# Substitutions in a helical minibinder against the GlcT PRD domain

The starting design is a 91-residue minibinder that lays three helices against the PRD domain of GlcT from Staphylococcus epidermidis.

Target sequence: DISVINKLINKSITIIETDLQHSIDKQTIQYQRFIRHIQFLIYRLTKGEYLEAQENFISMIKTMYPRSFNTAYKILKMIQREFSVYVYEAEIVYLTLHINHFEVQISSE

Starting design: MEELIKSFSTEEIIQQVAEALEIAAKHLAKIYGDLSAQVIRDAENGLGPDEDGLTAEEQLAILQARLKDEVQFIRESIAQFVEKLLAVRNA

Co-folded model of the target and the binder:
């Protein structure tokens, strides 16, 4: 459902921009990758599938990217409310990576 | 510093991160494989271009390009993690 996906993307970007205190450039590969990730996350939720992640890997990502991890958590809480579903914690890790790519891009500007 | 980071060597941590992301790559490859199979089935069943007017060939090329980019994202993510880990350990 395109309208639902666009709604979730817009809410996610608002959360990220608020936490980073910076706008996201929608003309970047990082933005396109994020859009695609959200689309596949929703696809996985509709099929009852999830990304796997080992507990140690989750801990390492949280330790190394604590700010991005917190932002990813906010996005996943928002998605859980919109779909009334549980989202597995491995999904936080992959969103964290996407948010870190935004942070790296912004820092290099 | 997190106890797990202190418990593992740099090379062990890099290996664990690479393995975790390889699992994600396999999952993505399955998704793109399933999507590609559907494009082929639709074409074999005589269905015309998709909603956007793309032929089956164009749809498959787009899926292949997207998968290649997903692999690149994983490689870039590993590189960034390694860079940050080395910076933390060398500080």
């Amino acid at each position: 459902d395109i309208s639902v996906i666009n709604k979730l993307i817009n809410k996610s970007i608002t959360i990220i921009e608020t936490d980073l205190q910076h706008s996201i450039d929608k003309q970047t590969i990082q933005y396109q990758r994020f859009i695609r990730h959200i689309q596949f996350l929703i696809y996985r939720l509709t099929k009852g599938e999830y990304l796997e992640a080992q507990e140690n890997f989750i801990s390492m990502i949280k330790t190394m990217y604590p700010r991005s991890f917190n932002t990813a958590y906010k996005i996943l809480k928002m998605i859980q409310r919109e779909f009334s579903v549980y989202v597995y914690e491995a999904e936080i890790v992959y969103l964290t990576l996407h948010i870190n790519h935004f942070e790296v891009q912004i820092s290099s500007e | 510093m997190e106890e797990l980071i202190k418990s593992f060597s740099t090379e062990e941590i890099i290996q664990q991160v690479a393995e975790a992301l390889e699992i994600a790559a396999k999952h993505l490859a399955k998704i793109y494989g399933d999507l590609s199979a559907q494009v082929i089935r639709d074409a074999e069943n005589g269905l015309g271009p998709d909603e956007d007017g793309l032929t089956a060939e164009e749809q498959l090329a787009i899926l292949q390009a997207r998968l290649k980019d997903e692999v690149q994202f994983i490689r870039e993510s590993i590189a960034q993690f390694v860079e940050k880990l080395l910076a933390v350990r060398n500080a």

The binder's first helix and the end of its third sit on a largely hydrophobic patch around target Met60, Thr63, Met64 and Tyr65. The second helix runs across target Phe57 and Tyr94 to Phe40. Along the third, binder Phe73 rests against target Leu97, His98 and His101, while acidic side chains pair with target Arg33 and Arg36.

Every structure and every effect on binding here is computed, not measured. Each step modifies the incumbent, the best design so far. Substitutions are always in the binder, and target residues are labelled as such.

## 1. Positions 35 and 81

This step puts isoleucine in place of Leu35, which touches target Phe40, and tryptophan in place of Phe81, which nestles among target Met60, Ile61, Met64 and Tyr65. Under this variant, interaction is predicted to be strongly disfavoured, and the incumbent stays. No reliable bound arrangement emerges. The larger indole may not fit the hydrophobic patch, though the substitutions are not tested separately.

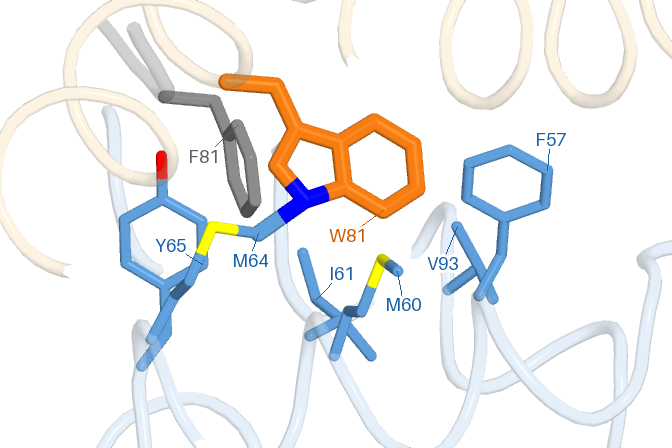
Tryptophan (orange) in place of Phe81 (gray), with target residues including Met60, Ile61, Met64 and Tyr65 in blue. The close-ups each come from a single predicted structure, whose polar contacts are dashed; a bond that most other predictions lack is treated as absent in the text.

## 2. Positions 24, 76, 85 and 88

Leucine goes in place of both Ala24 and Glu76, valine in place of Leu85 and proline in place of Val88. Ala24 touches target Tyr94, Glu76 pairs with target Arg33, and the other two meet target Met64. The prediction is essentially no change from the incumbent, which is kept. Leu24 and Val85 retain their partners, Pro88 loses contact, and Leu76 lies against target His101. The Glu76 salt bridge therefore seems dispensable.

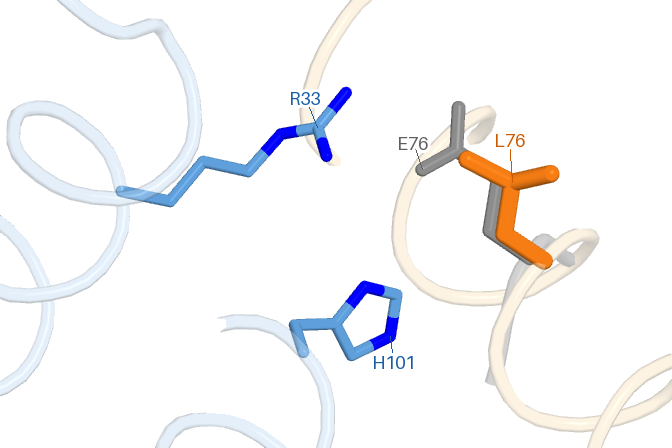
Leucine in place of Glu76, with target Arg33 and His101.

## 3. Positions 2, 4, 21 and 23

The variant has glutamine in place of Glu2, threonine in place of Leu4, methionine in place of Leu21 and tyrosine in place of Ile23. Glu2 touches target Thr63, Leu4 target Asn56, and Leu21 target Phe57 and Tyr94, while Ile23 grazes target Glu52. Applied to the incumbent, the set disfavours predicted binding and is dropped. Tyr23 reaches target Leu51 and Tyr94, but Gln2 and Met21 make no lasting contact. Reduced packing on target Phe57 and Met60 may outweigh the ring's gains.

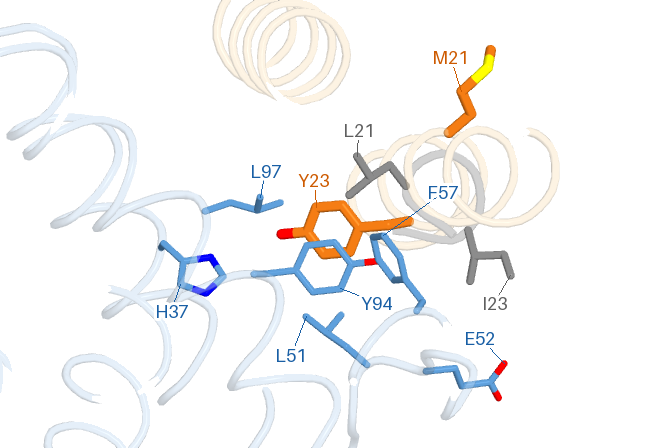
Tyrosine in place of Ile23 and methionine in place of Leu21, with target Leu51, Glu52, Phe57 and Tyr94.

## 4. Positions 76 and 84

Glutamine goes in place of Glu76, the partner of target Arg33, and isoleucine in place of Lys84, which lies along target Met64 and Tyr65 and hydrogen-bonds to the former's backbone. Under this variant, interaction is expected to be heavily disfavoured, so neither is kept. Gln76 disengages, and Ile84 holds only target Met64. Since step 2 tolerates losing the salt bridge, suspicion falls on isoleucine, which lacks lysine's reach and amino group.

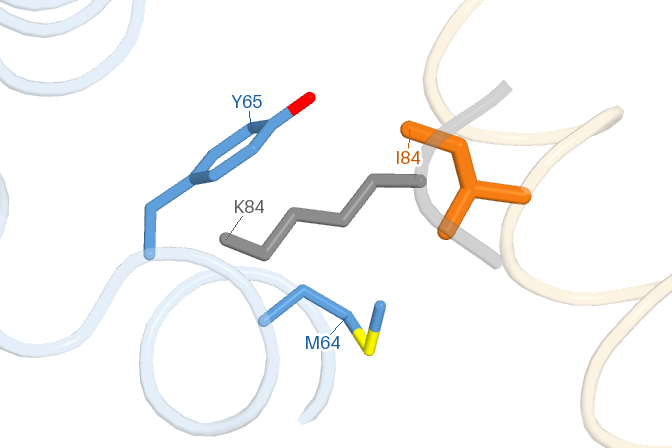
Isoleucine in place of Lys84, with target Met64 and Tyr65.

## 5. Positions 32, 73, 77 and 84

This step puts isoleucine in place of Tyr32, asparagine in place of Phe73, threonine in place of Ser77 and methionine in place of Lys84. Tyr32 touches target Phe40, Phe73 and Ser77 together cover target Arg33, Leu97, His98 and His101, and Lys84 meets target Met64 and Tyr65. The computed result is a large regression from the incumbent, which stays. The binder cannot be placed with confidence. Losing the broad Phe73 ring is one plausible cause among four.

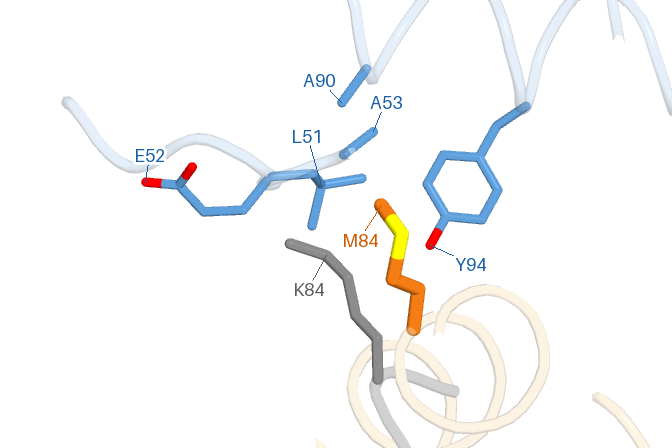
Methionine in place of Lys84, with the old binder overlaid on the new pose near target Leu51, Glu52 and Tyr94.

## 6. Positions 8, 17, 31 and 32

Histidine goes in place of Phe8, isoleucine in place of Val17, valine in place of Ile31 and tryptophan in place of Tyr32. Phe8 brushes target Asn56 and Met60, Val17 touches target Phe57, and the others rest on target Phe40. Applied together, these strongly disfavour modelled binding and are discarded. His8 only skims target Met60, and the other three lose their contacts. Even chemically conservative changes may unseat the second helix when they alter its shape.

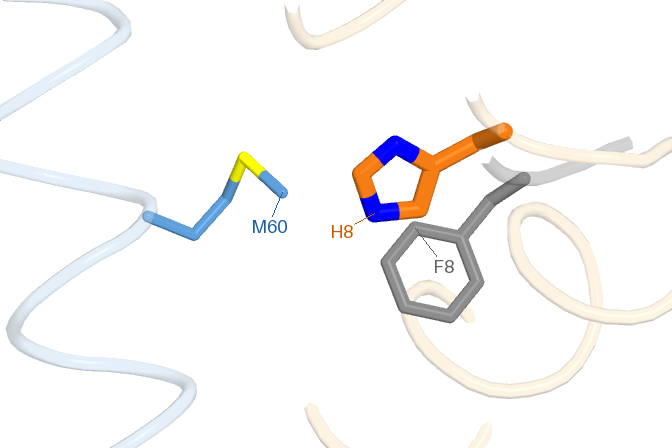
Histidine in place of Phe8, with the old binder overlaid on the new pose beside target Met60.

## 7. Positions 16 and 28

The variant carries histidine in place of Gln16, which lightly touches target Asn56 and Met60, and phenylalanine in place of Leu28, which grazes target Phe40. Under it, predicted interaction is about unaffected, and the incumbent remains. His16 settles on target Met60, but binder Phe81 leaves that residue and Phe28 finds no partner. The gains and losses may cancel.

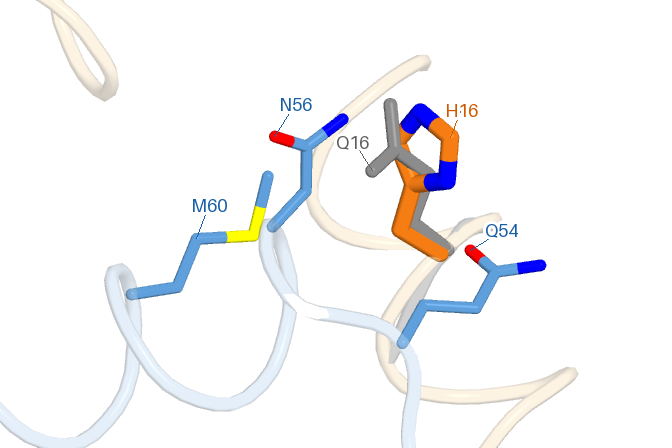
Histidine in place of Gln16, with target Gln54, Asn56 and Met60.

## 8. Positions 10 and 17

Glutamate goes in place of Thr10, which has no lasting target contact, and glycine in place of Val17, which presses on target Phe57. The prediction is a large improvement, and the variant becomes the incumbent. Glu10 has no partner either, and Gly17 scarcely reaches target Phe57, while binder Ile5 gains target Met64. Removing the branched valine may let the helices seat better, which would fit the setback with isoleucine in step 6. A contribution from Glu10 cannot be excluded.

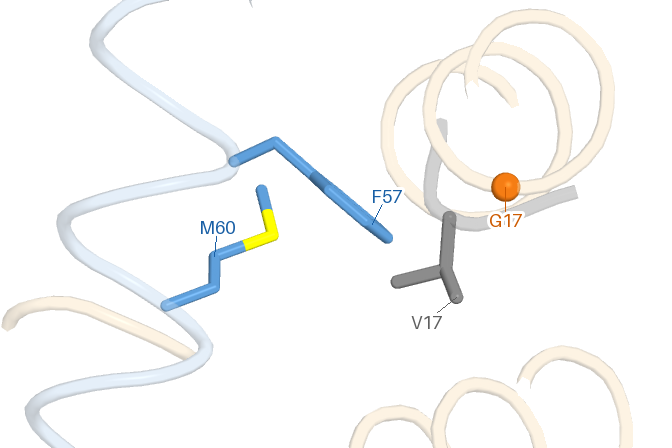
Glycine in place of Val17, with target Phe57 and Met60.

## 9. Positions 8 and 27

This step puts leucine in place of Phe8, now against target Asn56 and Met60, and serine in place of His27, which touches target Leu51. Applied to the incumbent, the pair favours predicted binding and is carried forward. Leu8 keeps target Met60, and Ser27 hydrogen-bonds to target Arg44. A small hydroxyl suits an arginine neighbour and may explain the gain, although it is not tested alone.

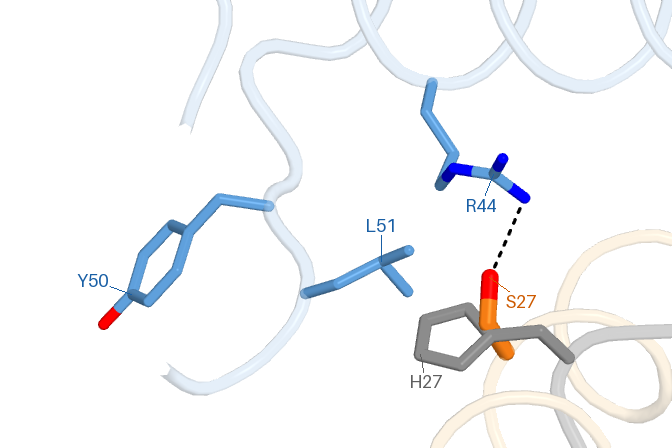
Serine in place of His27, with target Arg44, Tyr50 and Leu51.

## 10. Positions 20 and 67

Leucine goes in place of Ala20, which touches target Phe57 and hydrogen-bonds through its backbone to target Tyr94. Tyrosine goes in place of Leu67, which meets target Phe40. Under this variant, interaction is predicted to be disfavoured, and the incumbent holds. Leu20 adds packing on target Ala53, Val93 and Tyr94, while Tyr67 loses contact. The extra bulk may prop the helix away, or the lost contact at 67 may matter more.

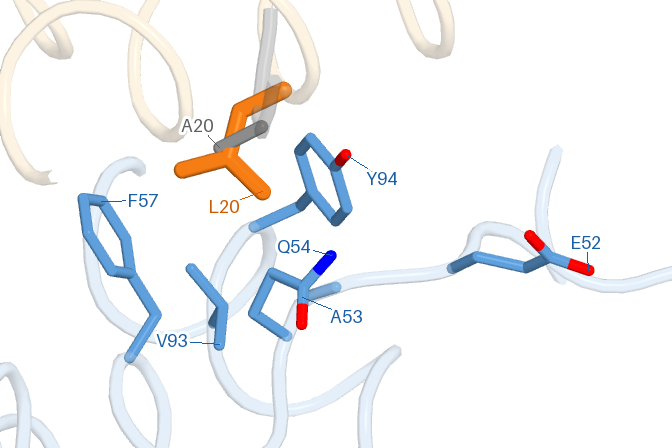
Leucine in place of Ala20, with target Ala53, Phe57, Val93 and Tyr94.

## 11. Positions 80 and 84

The substitutions are asparagine in place of Gln80, now without a stable partner, and methionine in place of Lys84, now against target Tyr65. The modelled result is a regression from the incumbent, so both are dropped. Asn80 brushes target His101 and Met84 adds target Met64, but binder Ile5 and Leu8 leave target Met60. As in step 4, a hydrophobic side chain seems a poor stand-in for this lysine.

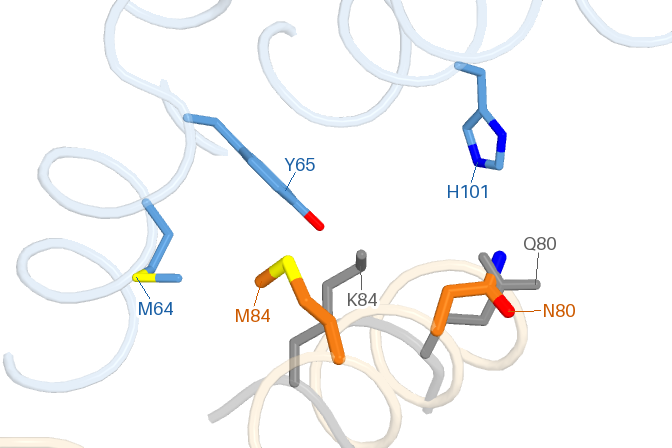
Methionine in place of Lys84 and asparagine in place of Gln80, with target Met64, Tyr65 and His101.

## 12. Positions 1 and 81

Serine goes in place of Met1, which touches target Thr63, and leucine in place of Phe81, which contacts target Phe57, Met60, Ile61, Met64 and Tyr65. Applied to the incumbent, the pair is roughly neutral for computed binding and is not adopted. The Ser1 backbone hydrogen-bonds to target Thr63, and Leu81 keeps every partner except target Met60. The patch apparently does not require an aromatic ring.

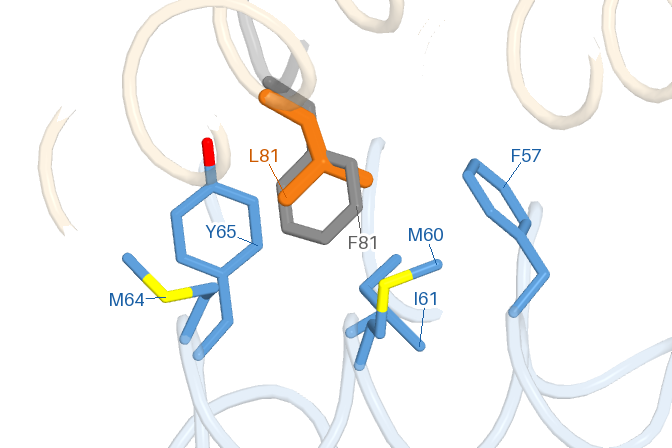
Leucine in place of Phe81, with target Phe57, Met60, Ile61, Met64 and Tyr65.

## 13. Positions 1, 19, 70 and 81

Serine in place of Met1 and leucine in place of Phe81 return, joined by lysine in place of Glu19 and aspartate in place of Glu70. Glu19 grazes target Gln54, while Glu70 touches target Phe40 and hydrogen-bonds to target His37 and His98. Under this variant, interaction is predicted to be favoured, and all four enter the incumbent.

Ser1 and Leu81 behave as before. Lys19 forms a salt bridge with target Glu52, and Asp70 forms one with target Arg36. Comparison with step 12 points to the added pair without separating them. The shorter acid may be better placed to meet the arginine.

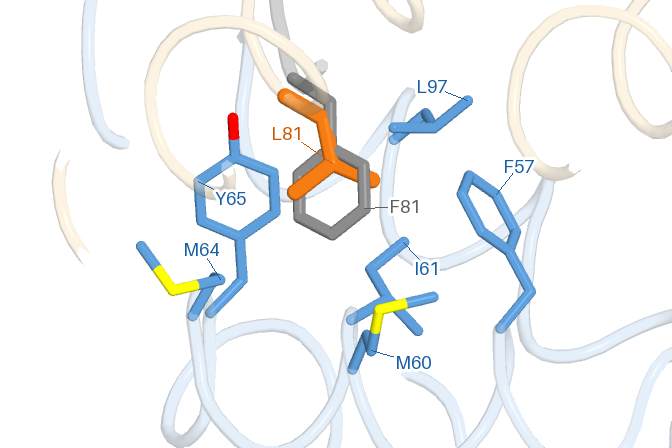
Leucine in place of Phe81, with target Phe57, Ile61, Met64, Tyr65 and Leu97.

## 14. Positions 70 and 84

Tyrosine goes in place of Asp70, the partner of target Arg36, and phenylalanine in place of Lys84, beside target Tyr65. The prediction is a regression from the incumbent, which is retained. Tyr70 meets target Arg33 and Phe40 and hydrogen-bonds to target His37 and His98, while Phe84 adds target Met64. However, target Arg36 loses its salt bridges to binder positions 69 and 70. Aromatic packing probably fails to repay the charges removed.

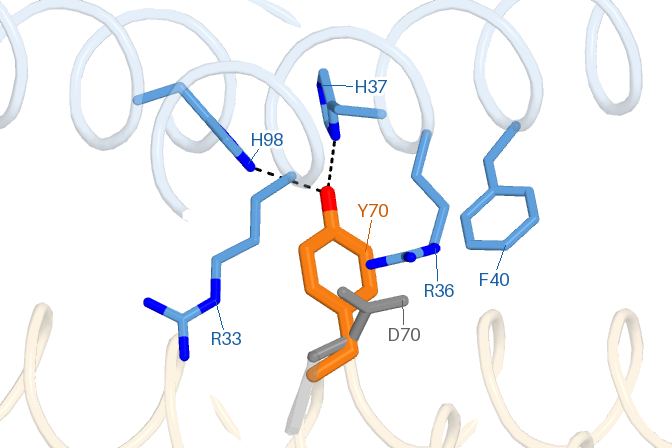
Tyrosine in place of Asp70, with target Arg33, Arg36, His37, Phe40 and His98.

## 15. Positions 80 and 87

This step puts valine in place of Gln80, which skims target Tyr65, and glutamate in place of Ala87, which has no lasting contact. Applied to the incumbent, they are predicted to be about binding-neutral and are left out. The contacts stay the same, suggesting that both positions are peripheral.

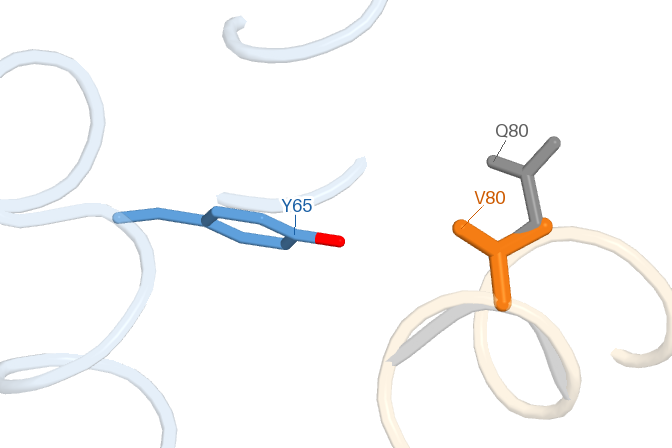
Valine in place of Gln80, with target Tyr65.

## 16. Positions 19 and 77

Valine goes in place of both Lys19, which meets target Glu52 and Gln54, and Ser77, which touches target Leu97. Under this variant, interaction is expected to be disfavoured, and the incumbent stands. Val19 cannot form the salt bridge, while Val77 still touches target Leu97. A branched side chain may crowd position 77, but the contacts do not settle the cause.

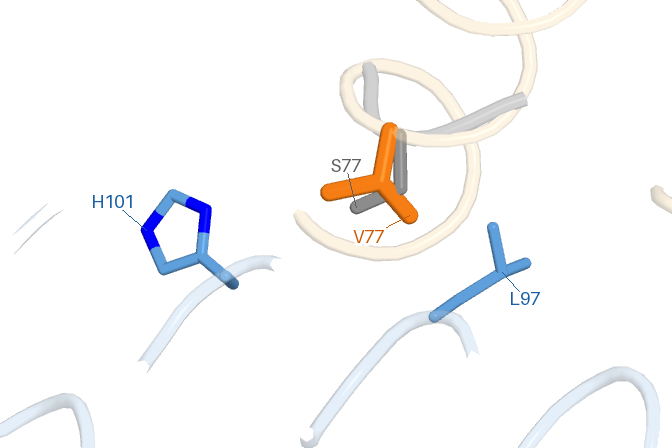
Valine in place of Ser77, with target Leu97 and His101.

## 17. Positions 8, 19, 35 and 85

The variant has phenylalanine in place of Leu8, glutamate in place of Lys19, isoleucine in place of Leu35 and methionine in place of Leu85. The leucines cover target Met60, Phe40 and Met64, and the lysine pairs with target Glu52. The computed result is little change from the incumbent, which stays. The hydrophobic replacements keep their partners, while Glu19 disengages. Tolerance of this charge reversal suggests that the Lys19 salt bridge matters little, making Val77 the likelier problem in step 16.

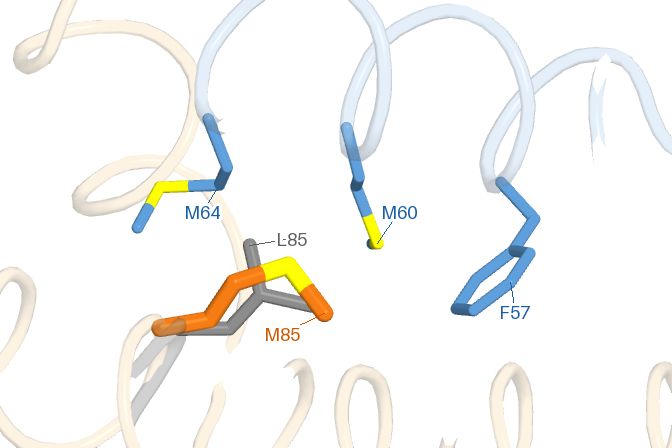
Methionine in place of Leu85, with target Phe57, Met60 and Met64.

## 18. Positions 8, 19, 25 and 50

Phenylalanine goes in place of Leu8, glutamine in place of Lys19, lysine in place of Ala25 and glycine in place of Asp50. Leu8 touches target Met60, Lys19 meets target Glu52 and Gln54, and the others lack stable contacts. Applied to the incumbent, the set leaves predicted binding about level and is not kept. Phe8 adds target Asn56, Gln19 grazes target Ala53, and Lys25 and Gly50 find no partners. Again the salt bridge appears optional.

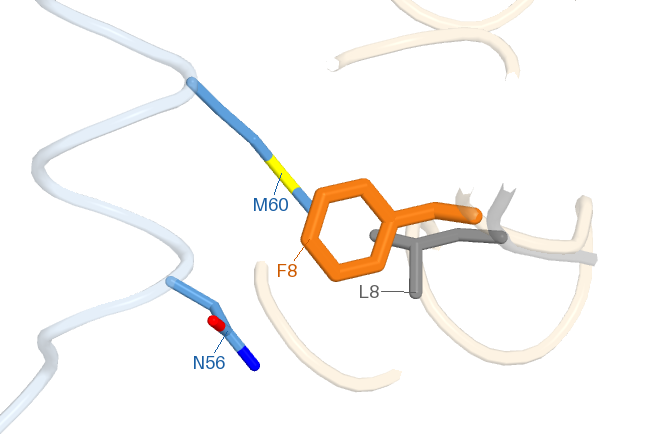
Phenylalanine in place of Leu8, with target Asn56 and Met60.

## The best design and what the target wants

The best design overall is the step 13 variant, predicted to be far better than the start. It carries Ser1, Leu8, Glu10, Gly17, Lys19, Ser27, Asp70 and Leu81.

Final design: SEELIKSLSEEEIIQQGAKALEIAAKSLAKIYGDLSAQVIRDAENGLGPDEDGLTAEEQLAILQARLKDDVQFIRESIAQLVEKLLAVRNA

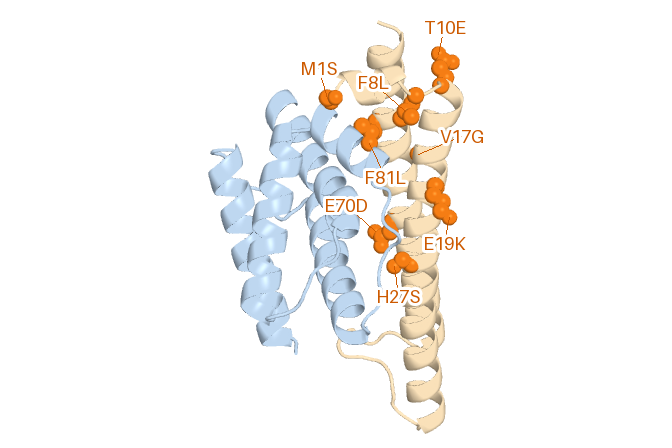
The whole final complex, with the target pale blue, the binder pale orange and side chains that differ from the start as orange spheres.

The predictions favour hydrophobic cover over the target patch from Phe57 to Tyr65, supplied by binder Ile5, Leu8, Leu81, Leu85 and Val88. Leucine or phenylalanine serves at 8 and 81. Binder Ile31, Tyr32 and Leu35 cover target Phe40, and binder Phe73 spans target Arg33, His98 and His101. Small residues appear to suit binder positions 17, 20 and 77, which face target Phe57, Tyr94 and Leu97.

Among polar groups, the predictions favour acids at binder positions 69 and 70 for target Arg33 and Arg36, serine at 27 for target Arg44, and lysine at 84 beside target Tyr65. Every variant replacing that lysine fares worse. Binder positions 19, 76, 80 and 87 look more permissive.

Because the substitutions come in groups, these assignments are inferences. Within that limit, the predictions argue against tryptophan at 81, added bulk at 17, 20 or 77, a hydrophobic residue at 84, and trading the salt bridges to target Arg36 for more packing.